Scientist: The target is a rhodanese-related sulfurtransferase from an unclassified Bradyrhizobium: MPPVRSMTGRGPPTDEMPMRDQCEPLKALQEWYASQCDGRWEHHHGIKIGTLDNPGWTLQVDLSATGLAERPFREVKVQGDDDGDWCHCRVRGKIFEAFCGPGHLGDVISIFLAWAIAAAREVQH

The starting design is a 67-residue minibinder: NKKEEIMMLMMRIMLLQTLIGITEQQEDQAQQQGDRERAGKLVDKAIALAQELAATTIIYRMARARQ

Here is the predicted structure of the unmutated complex.
């Protein structure tokens, strides 16, 4: 049986599709945020989550003074058939910006984290 | 149809997961060999594949929700 966390805390795949293990998006974002806290960054930078009148969500992560500030990000635009099924993610001026429909905050968090984890890999000296 | 779309998305997700694994192994080998230029290119490739996987996974979930 899964632990006491929500039984649906990980997104699909609950079907038989073989996928990489996925962390709950909120828990993983919390861990990333904590890893950036050094007594200084969190006083000047951080993460903002808000809502849109469309309706939907915004997510903004300040990349300044993080290992991500100079890493490339390919803009992501995803659109499904329903009006609420969309995500748009980009980097502008050292800010990761995401916008999405009402059901997709976890998805844009996951897009950020997939990029952040992959981009944290460094060529060793 | 939707069933075929979902199958194609699932197959693409599996392919992307495989390519990421291969790319990361090649990166490790390049680093062990001291080939910094090749390792850097492989890191860039792995980043692009990870973004594509994340986007494809969302499209898959959207397609599944319509069923």
């Amino acid at each position: 049986m899964p632990p006491v966390r929500s039984m649906t805390g990980r997104g699909p795949p609950t079907d038989e599709m073989p996928m990489r293990d996925q962390c709950e998006p909120l828990k993983a974002l919390q861990e990333w945020y904590a890893s950036q806290c050094d007594g200084r960054w969190e006083h000047h930078h951080g993460i903002k989550i808000g809502t849109l009148d469309n309706p939907g969500w915004t997510l903004q992560v300040d990349l300044s003074a993080t290992g991500l500030a100079e890493r490339p990000f390919r803009e992501v635009k995803v659109q499904g058939d329903d009006d609420g099924d969309w995500c748009h993610c980009r980097v502008r001026g050292k800010i990761f910006e995401a916008f999405c429909g009402p059901g997709h905050l976890g998805d844009v968090i996951s897009i950020f984290l997939a990029w952040a984890i992959a981009a944290a890999r460094e060529v060793q000296h | 149809n939707k069933k075929e779309e979902i199958m194609m998305l699932m197959m693409r997700i599996m392919l992307l997961q495989t390519l990421i694994g291969i790319t990361e192994q090649q990166e490790d080998q390049a680093q062990q060999q001291g080939d910094r230029e090749r390792a850097g290119k492989l890191v860039d490739k792995a980043i692009a594949l990870a973004q594509e996987l994340a986007a494809t996974t969302i499209i898959y979930r959207m397609a599944r929700a319509r069923q």

How does it sit?

Colleague: Every structure and outcome here is predicted, not measured. The binder has two helices. Helix 1 runs past target M17, M19 and R20, and brings its E24, E27 and D28 up to target R121. Helix 2 lies across target A118, W115 and I111, then reaches V78, W86 and the acidic loop around D81.

Scientist: With that as the incumbent, the best design so far, what does Q31K+R66S do?

Colleague: The modelled interaction stays about level, so neither substitution is kept. On helix 1, position 31 only grazes the target around E122 with either side chain. On helix 2, S66 replaces arginine's packing and salt bridge to target D81 with a hydrogen bond, which may partly compensate.

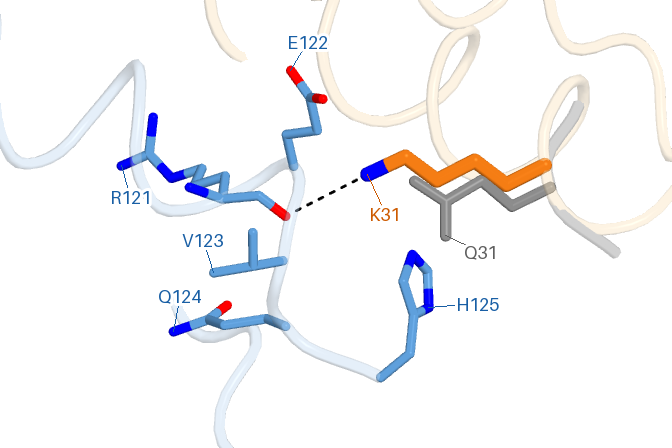
Q31K beside target R121 to H125, with the old side chain gray, the new one orange and target residues blue. Throughout, dashed lines are the polar contacts of just the one model drawn; some don't hold up in repeat predictions, and the text doesn't count them.

Scientist: What about M62S?

Colleague: The predicted interaction gets weaker. Binder M62, on helix 2, rests against target V78, D85, W86 and H104, while the serine variant cannot be placed reliably. Serine is probably too short and polar to fill that space. Methionine stays.

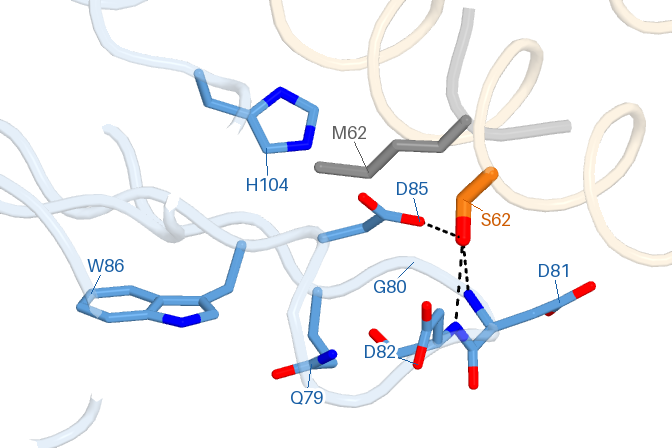
M62S near target D85, W86 and H104.

Scientist: And G40Q?

Colleague: Predicted binding is essentially unchanged. The glycine on helix 2 has no consistent partner, and glutamine reaches target V123. That added contact brings no evident benefit, so the incumbent stands.

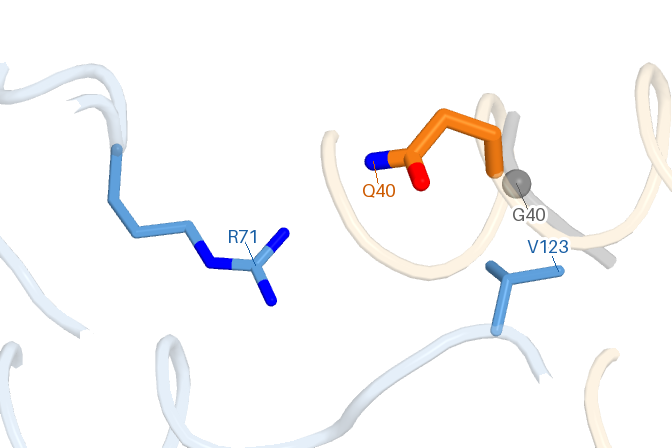
G40Q with target R71 and V123.

Scientist: How does D28A fare?

Colleague: It weakens the modelled interaction and is dropped. Binder D28 forms a salt bridge with target R121, and with alanine the binder's placement becomes uncertain. Losing the negative charge that pairs with arginine is the likely cause.

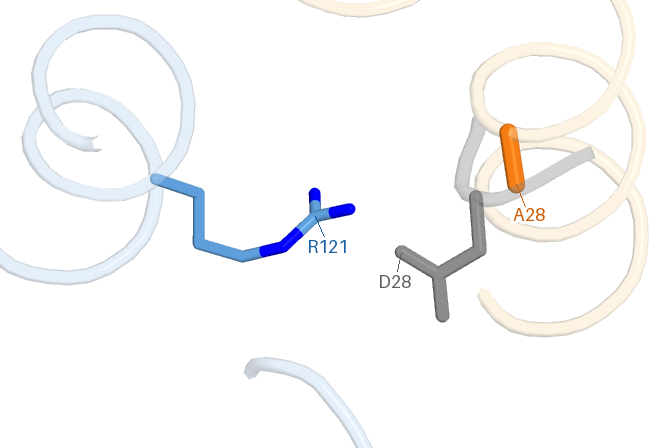
D28A beside target R121.

Scientist: What happens with I47L?

Colleague: The computed interaction gets weaker, so isoleucine remains. From helix 2, I47 sits against target A118 and A119, whereas leucine yields no dependable arrangement. The two are equal in size but branch differently, which suggests that shape matters against these small alanines.

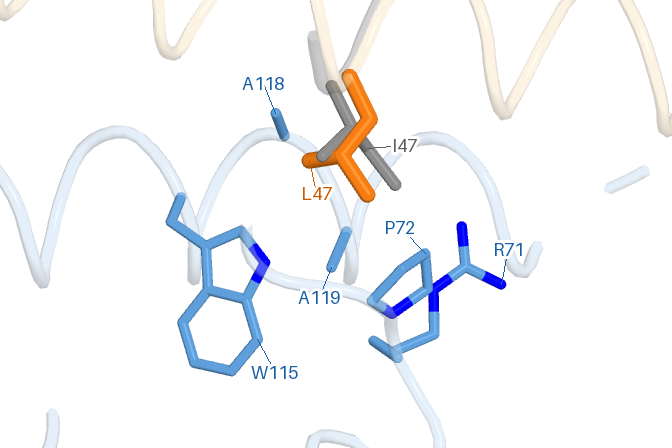
I47L near target W115, A118 and A119.

Scientist: What does Q31E give?

Colleague: No real change in predicted binding. Glutamine only brushes target E122, while glutamate lies against target H125 and hydrogen-bonds to it. Polar groups must give up water to pair, which may cancel the gain. The starting design is still the incumbent.

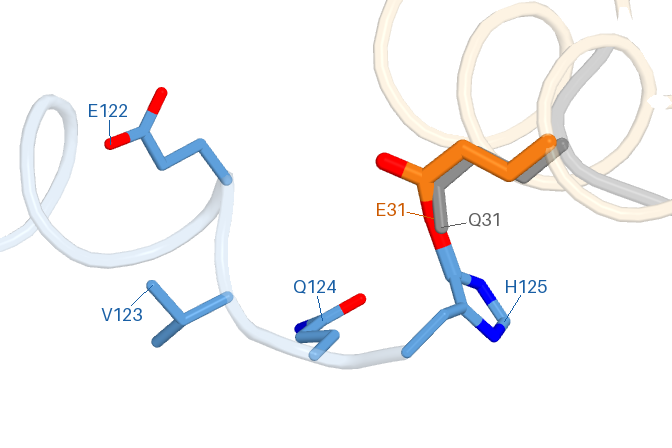
Q31E alongside target E122 to H125.

Scientist: And the step Q31N+A63K?

Colleague: The modelled interaction gets stronger, and both substitutions enter the incumbent. Binder N31 skims target Q124 instead of E122. On helix 2, where alanine has no regular contact, K63 makes a salt bridge to target D81, and binder R66 gains packing on target D82. A positive charge facing this acidic loop is a plausible explanation, but neither substitution is tested alone.

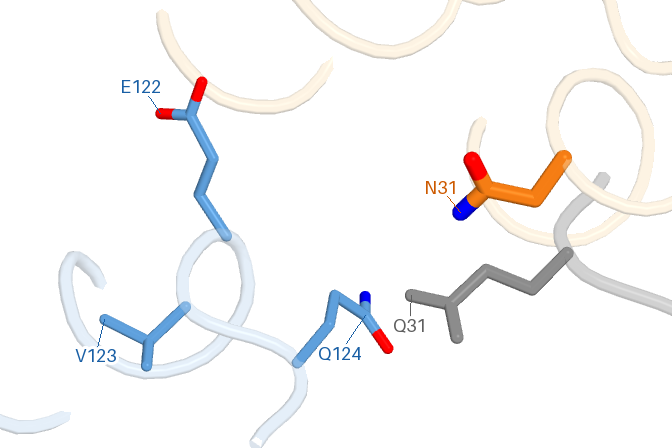
Q31N beside target E122, V123 and Q124.

Scientist: How about A46L?

Colleague: It strengthens the predicted interaction and is carried forward. Alanine at this helix 2 position makes no lasting contact, but leucine reaches target R121, and binder E24 gains a backbone hydrogen bond with that residue. Arginine has a hydrocarbon stem beneath its charged tip, which may suit a nonpolar neighbor.

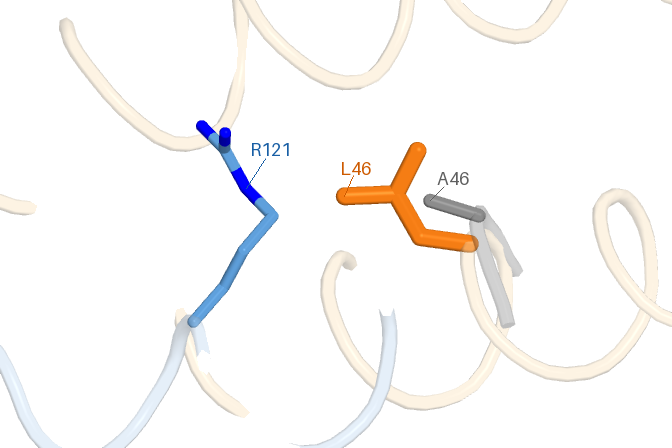
A46L next to target R121.

Scientist: What comes of Q17D?

Colleague: A weaker modelled interaction, so glutamine stays. In the current incumbent, Q17 on helix 1 hydrogen-bonds to the backbone of target R10 and leans on target G11. Aspartate has only a hydrogen bond to the G11 backbone. Its shorter reach or its charge may fit less well there.

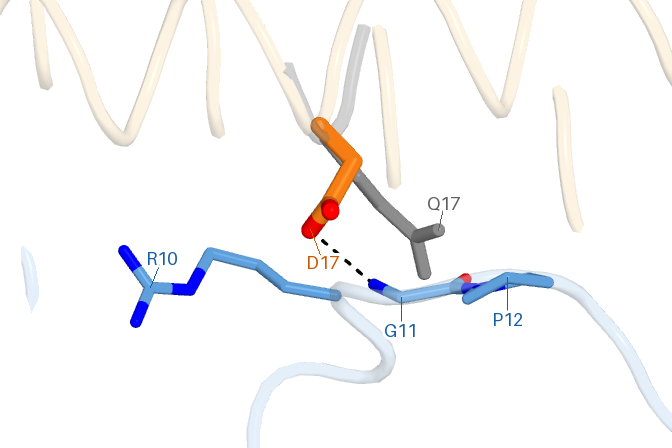
Q17D near target R10, G11 and P12.

Scientist: And Q51F+Y60F?

Colleague: The computed interaction gets much weaker, and the pair is discarded. On helix 2, Q51 rests on target F73 and R74 and hydrogen-bonds to the R74 backbone, while binder Y60 touches target P18. The variant has no trustworthy placement. Phenylalanine cannot supply glutamine's hydrogen bond, which may matter, but the effects of the two substitutions cannot be separated.

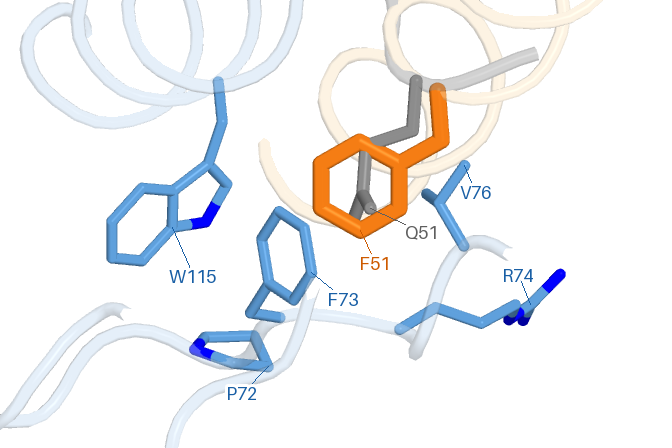
Q51F, laid onto the earlier design's pose, near target F73, R74 and W115.

Scientist: What does E27I do?

Colleague: Predicted binding gets stronger, making this the incumbent. Position 27 trades its salt bridge to target R121 for packing against it, and binder E24 loses its own bridge and packing there. Meanwhile binder R36 gains a hydrogen bond to target H125, binder A39 meets target V123, and binder L46 meets target A118. With binder D28 still present, extra packing may be worth more than another acid.

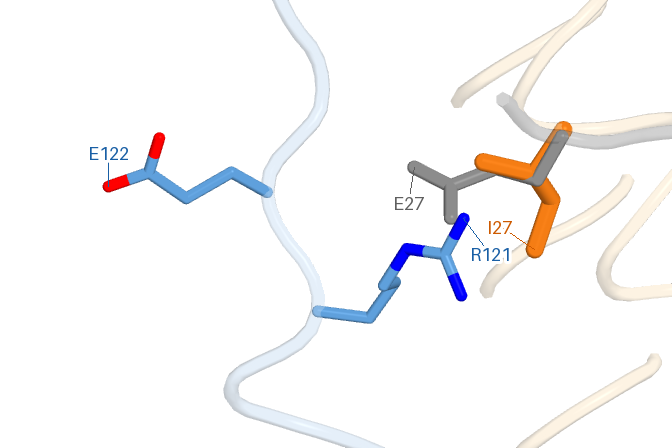
E27I beside target R121 and E122.

Scientist: How does N31K compare?

Colleague: The modelled interaction is about as strong, so asparagine stays. Binder N31 now hydrogen-bonds to the backbone of target E122 and Q124 and lies against V123 and Q124. Lysine bonds to the backbone of target R121 and Q124, and the binder shifts. Its E24 regains the R121 bridge and its V43 meets target E122, but its I27, R36 and A39 lose contacts. The exchanges appear to balance.

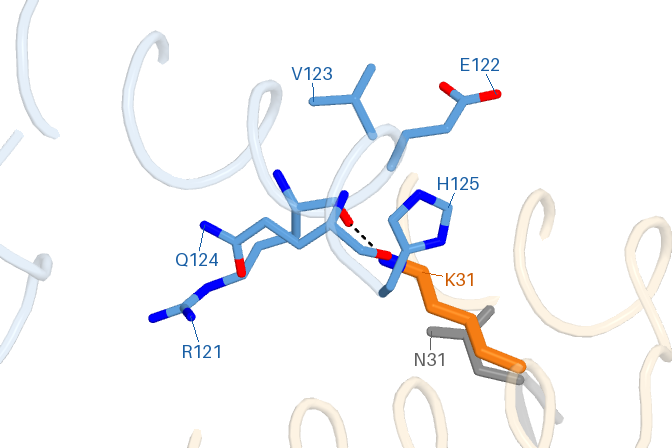
N31K alongside target R121 to H125.

Scientist: What about M62N?

Colleague: That makes the predicted interaction far weaker, and it is not kept. Methionine spans target G80, D85, W86 and H104, whereas asparagine retains only D85. Contacts also rearrange elsewhere, with binder N31 and R36 letting go of target Q124 and H125. A short polar amide probably cannot replace methionine against the aromatic rings.

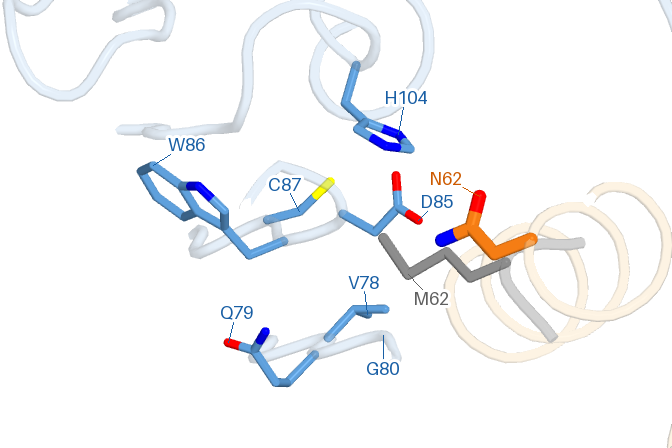
M62N among target G80, D85, W86 and H104.

Scientist: And R36V?

Colleague: Computed binding holds steady, and so does the incumbent. Early in helix 2, R36 touches and hydrogen-bonds to target H125, while valine scarcely reaches target V123 and Q124. The H125 contact therefore seems dispensable.

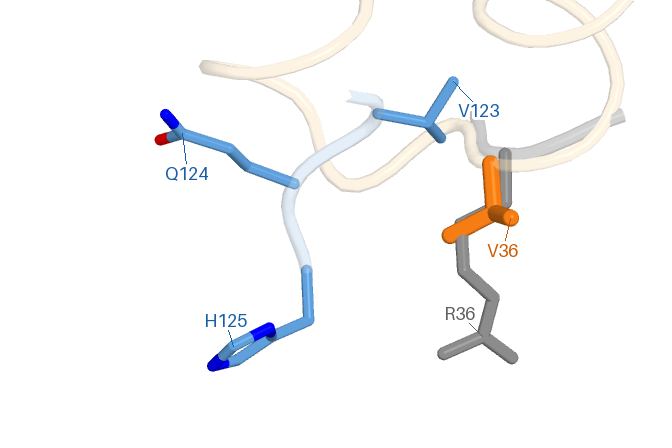
R36V near target V123, Q124 and H125.

Scientist: What happens with M62Y?

Colleague: The modelled interaction gets much weaker, so methionine remains. Tyrosine keeps methionine's partners, adds target V78 and hydrogen-bonds to target D107. Binder I58 also reaches V78, but binder K63 loses its salt bridge to target D81. The rigid ring may disturb the fit at that loop, though the contacts alone do not explain so large a drop.

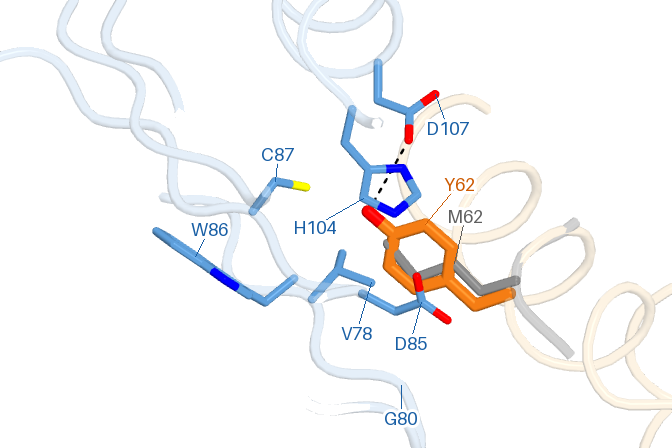
M62Y among target V78, W86, H104 and D107.

Scientist: How does the step A39I+A50G turn out?

Colleague: Predicted binding weakens, and neither helix 2 substitution is retained. Position 39 moves from target V123 to E122, and glycine gives up alanine's faint contact with target A114 and A118. The binder shifts, gaining contacts that include a salt bridge from its D44 to target R71, but losing others to target Q124 and H125. Either isoleucine's bulk or glycine's tendency to loosen helices could be responsible.

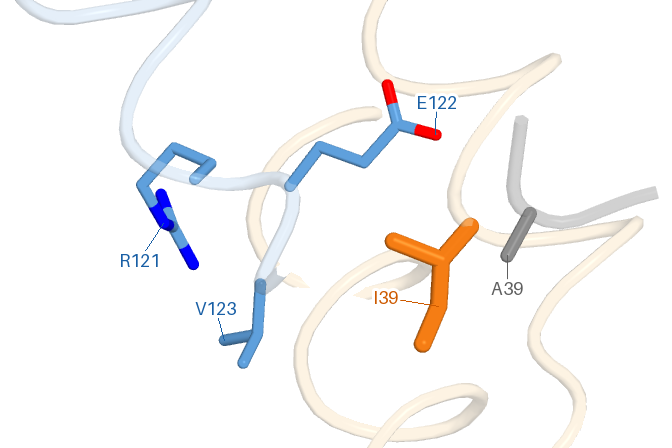
A39I beside target R121, E122 and V123.

Scientist: And I59L?

Colleague: The modelled interaction gets stronger, and leucine joins the incumbent. Both side chains sit against target V78 from helix 2, and binder R36 loses a hydrogen bond to target H125. Leucine may fit better or favor the helix, but the contacts do not reveal the reason.

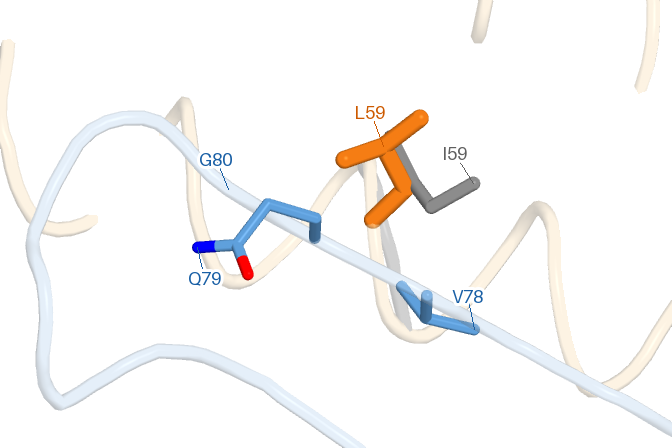
I59L near target V78, Q79 and G80.

Scientist: Which design comes out best overall?

Colleague: The one carrying E27I+Q31N+A46L+I59L+A63K. Its interface is confidently predicted, and its modelled interaction is far stronger than the starting design's. Its sequence is: NKKEEIMMLMMRIMLLQTLIGITEQQIDQANQQGDRERAGKLVDKLIALAQELAATTILYRMKRARQ

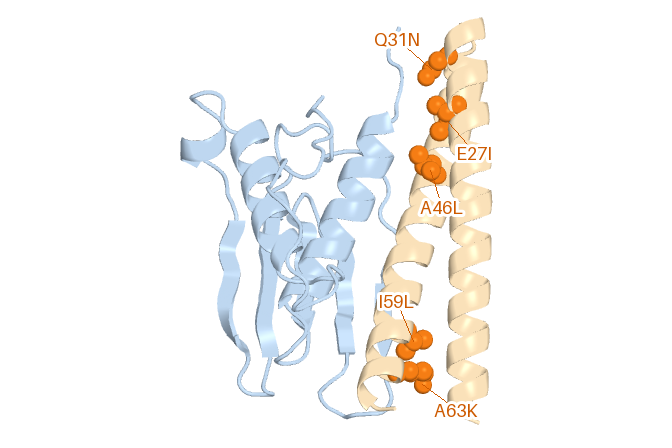
The whole final complex, with the target pale blue, the binder pale orange and side chains that differ from the start as orange spheres.

Scientist: So what does this target want from a binder?

Colleague: The predictions favor a largely nonpolar face on helix 2, with closely matched shapes: leucine at 46 against target A118 and R121, isoleucine at 47 against A118 and A119, leucine at 59 against V78, and flexible methionine at 62 beside W86 and H104. Binder A54 and I58 cover target I111, though neither is varied.

Around that face, they favor polar partners: binder D28 for target R121, and Q17 rather than aspartate. Binder Q51 at the target R74 backbone and K63 at target D81 also look useful, with evidence only from paired substitutions. Isoleucine is preferred to glutamate at 27, although in the final model it has no steady contact and binder E24 again bridges to R121. Binder positions 31, 36 and 40 appear tolerant, and extra contacts from them do not reliably help.

The predictions argue against serine, asparagine or tyrosine at 62, leucine at 47, alanine at 28, and the pairs Q51F+Y60F and A39I+A50G.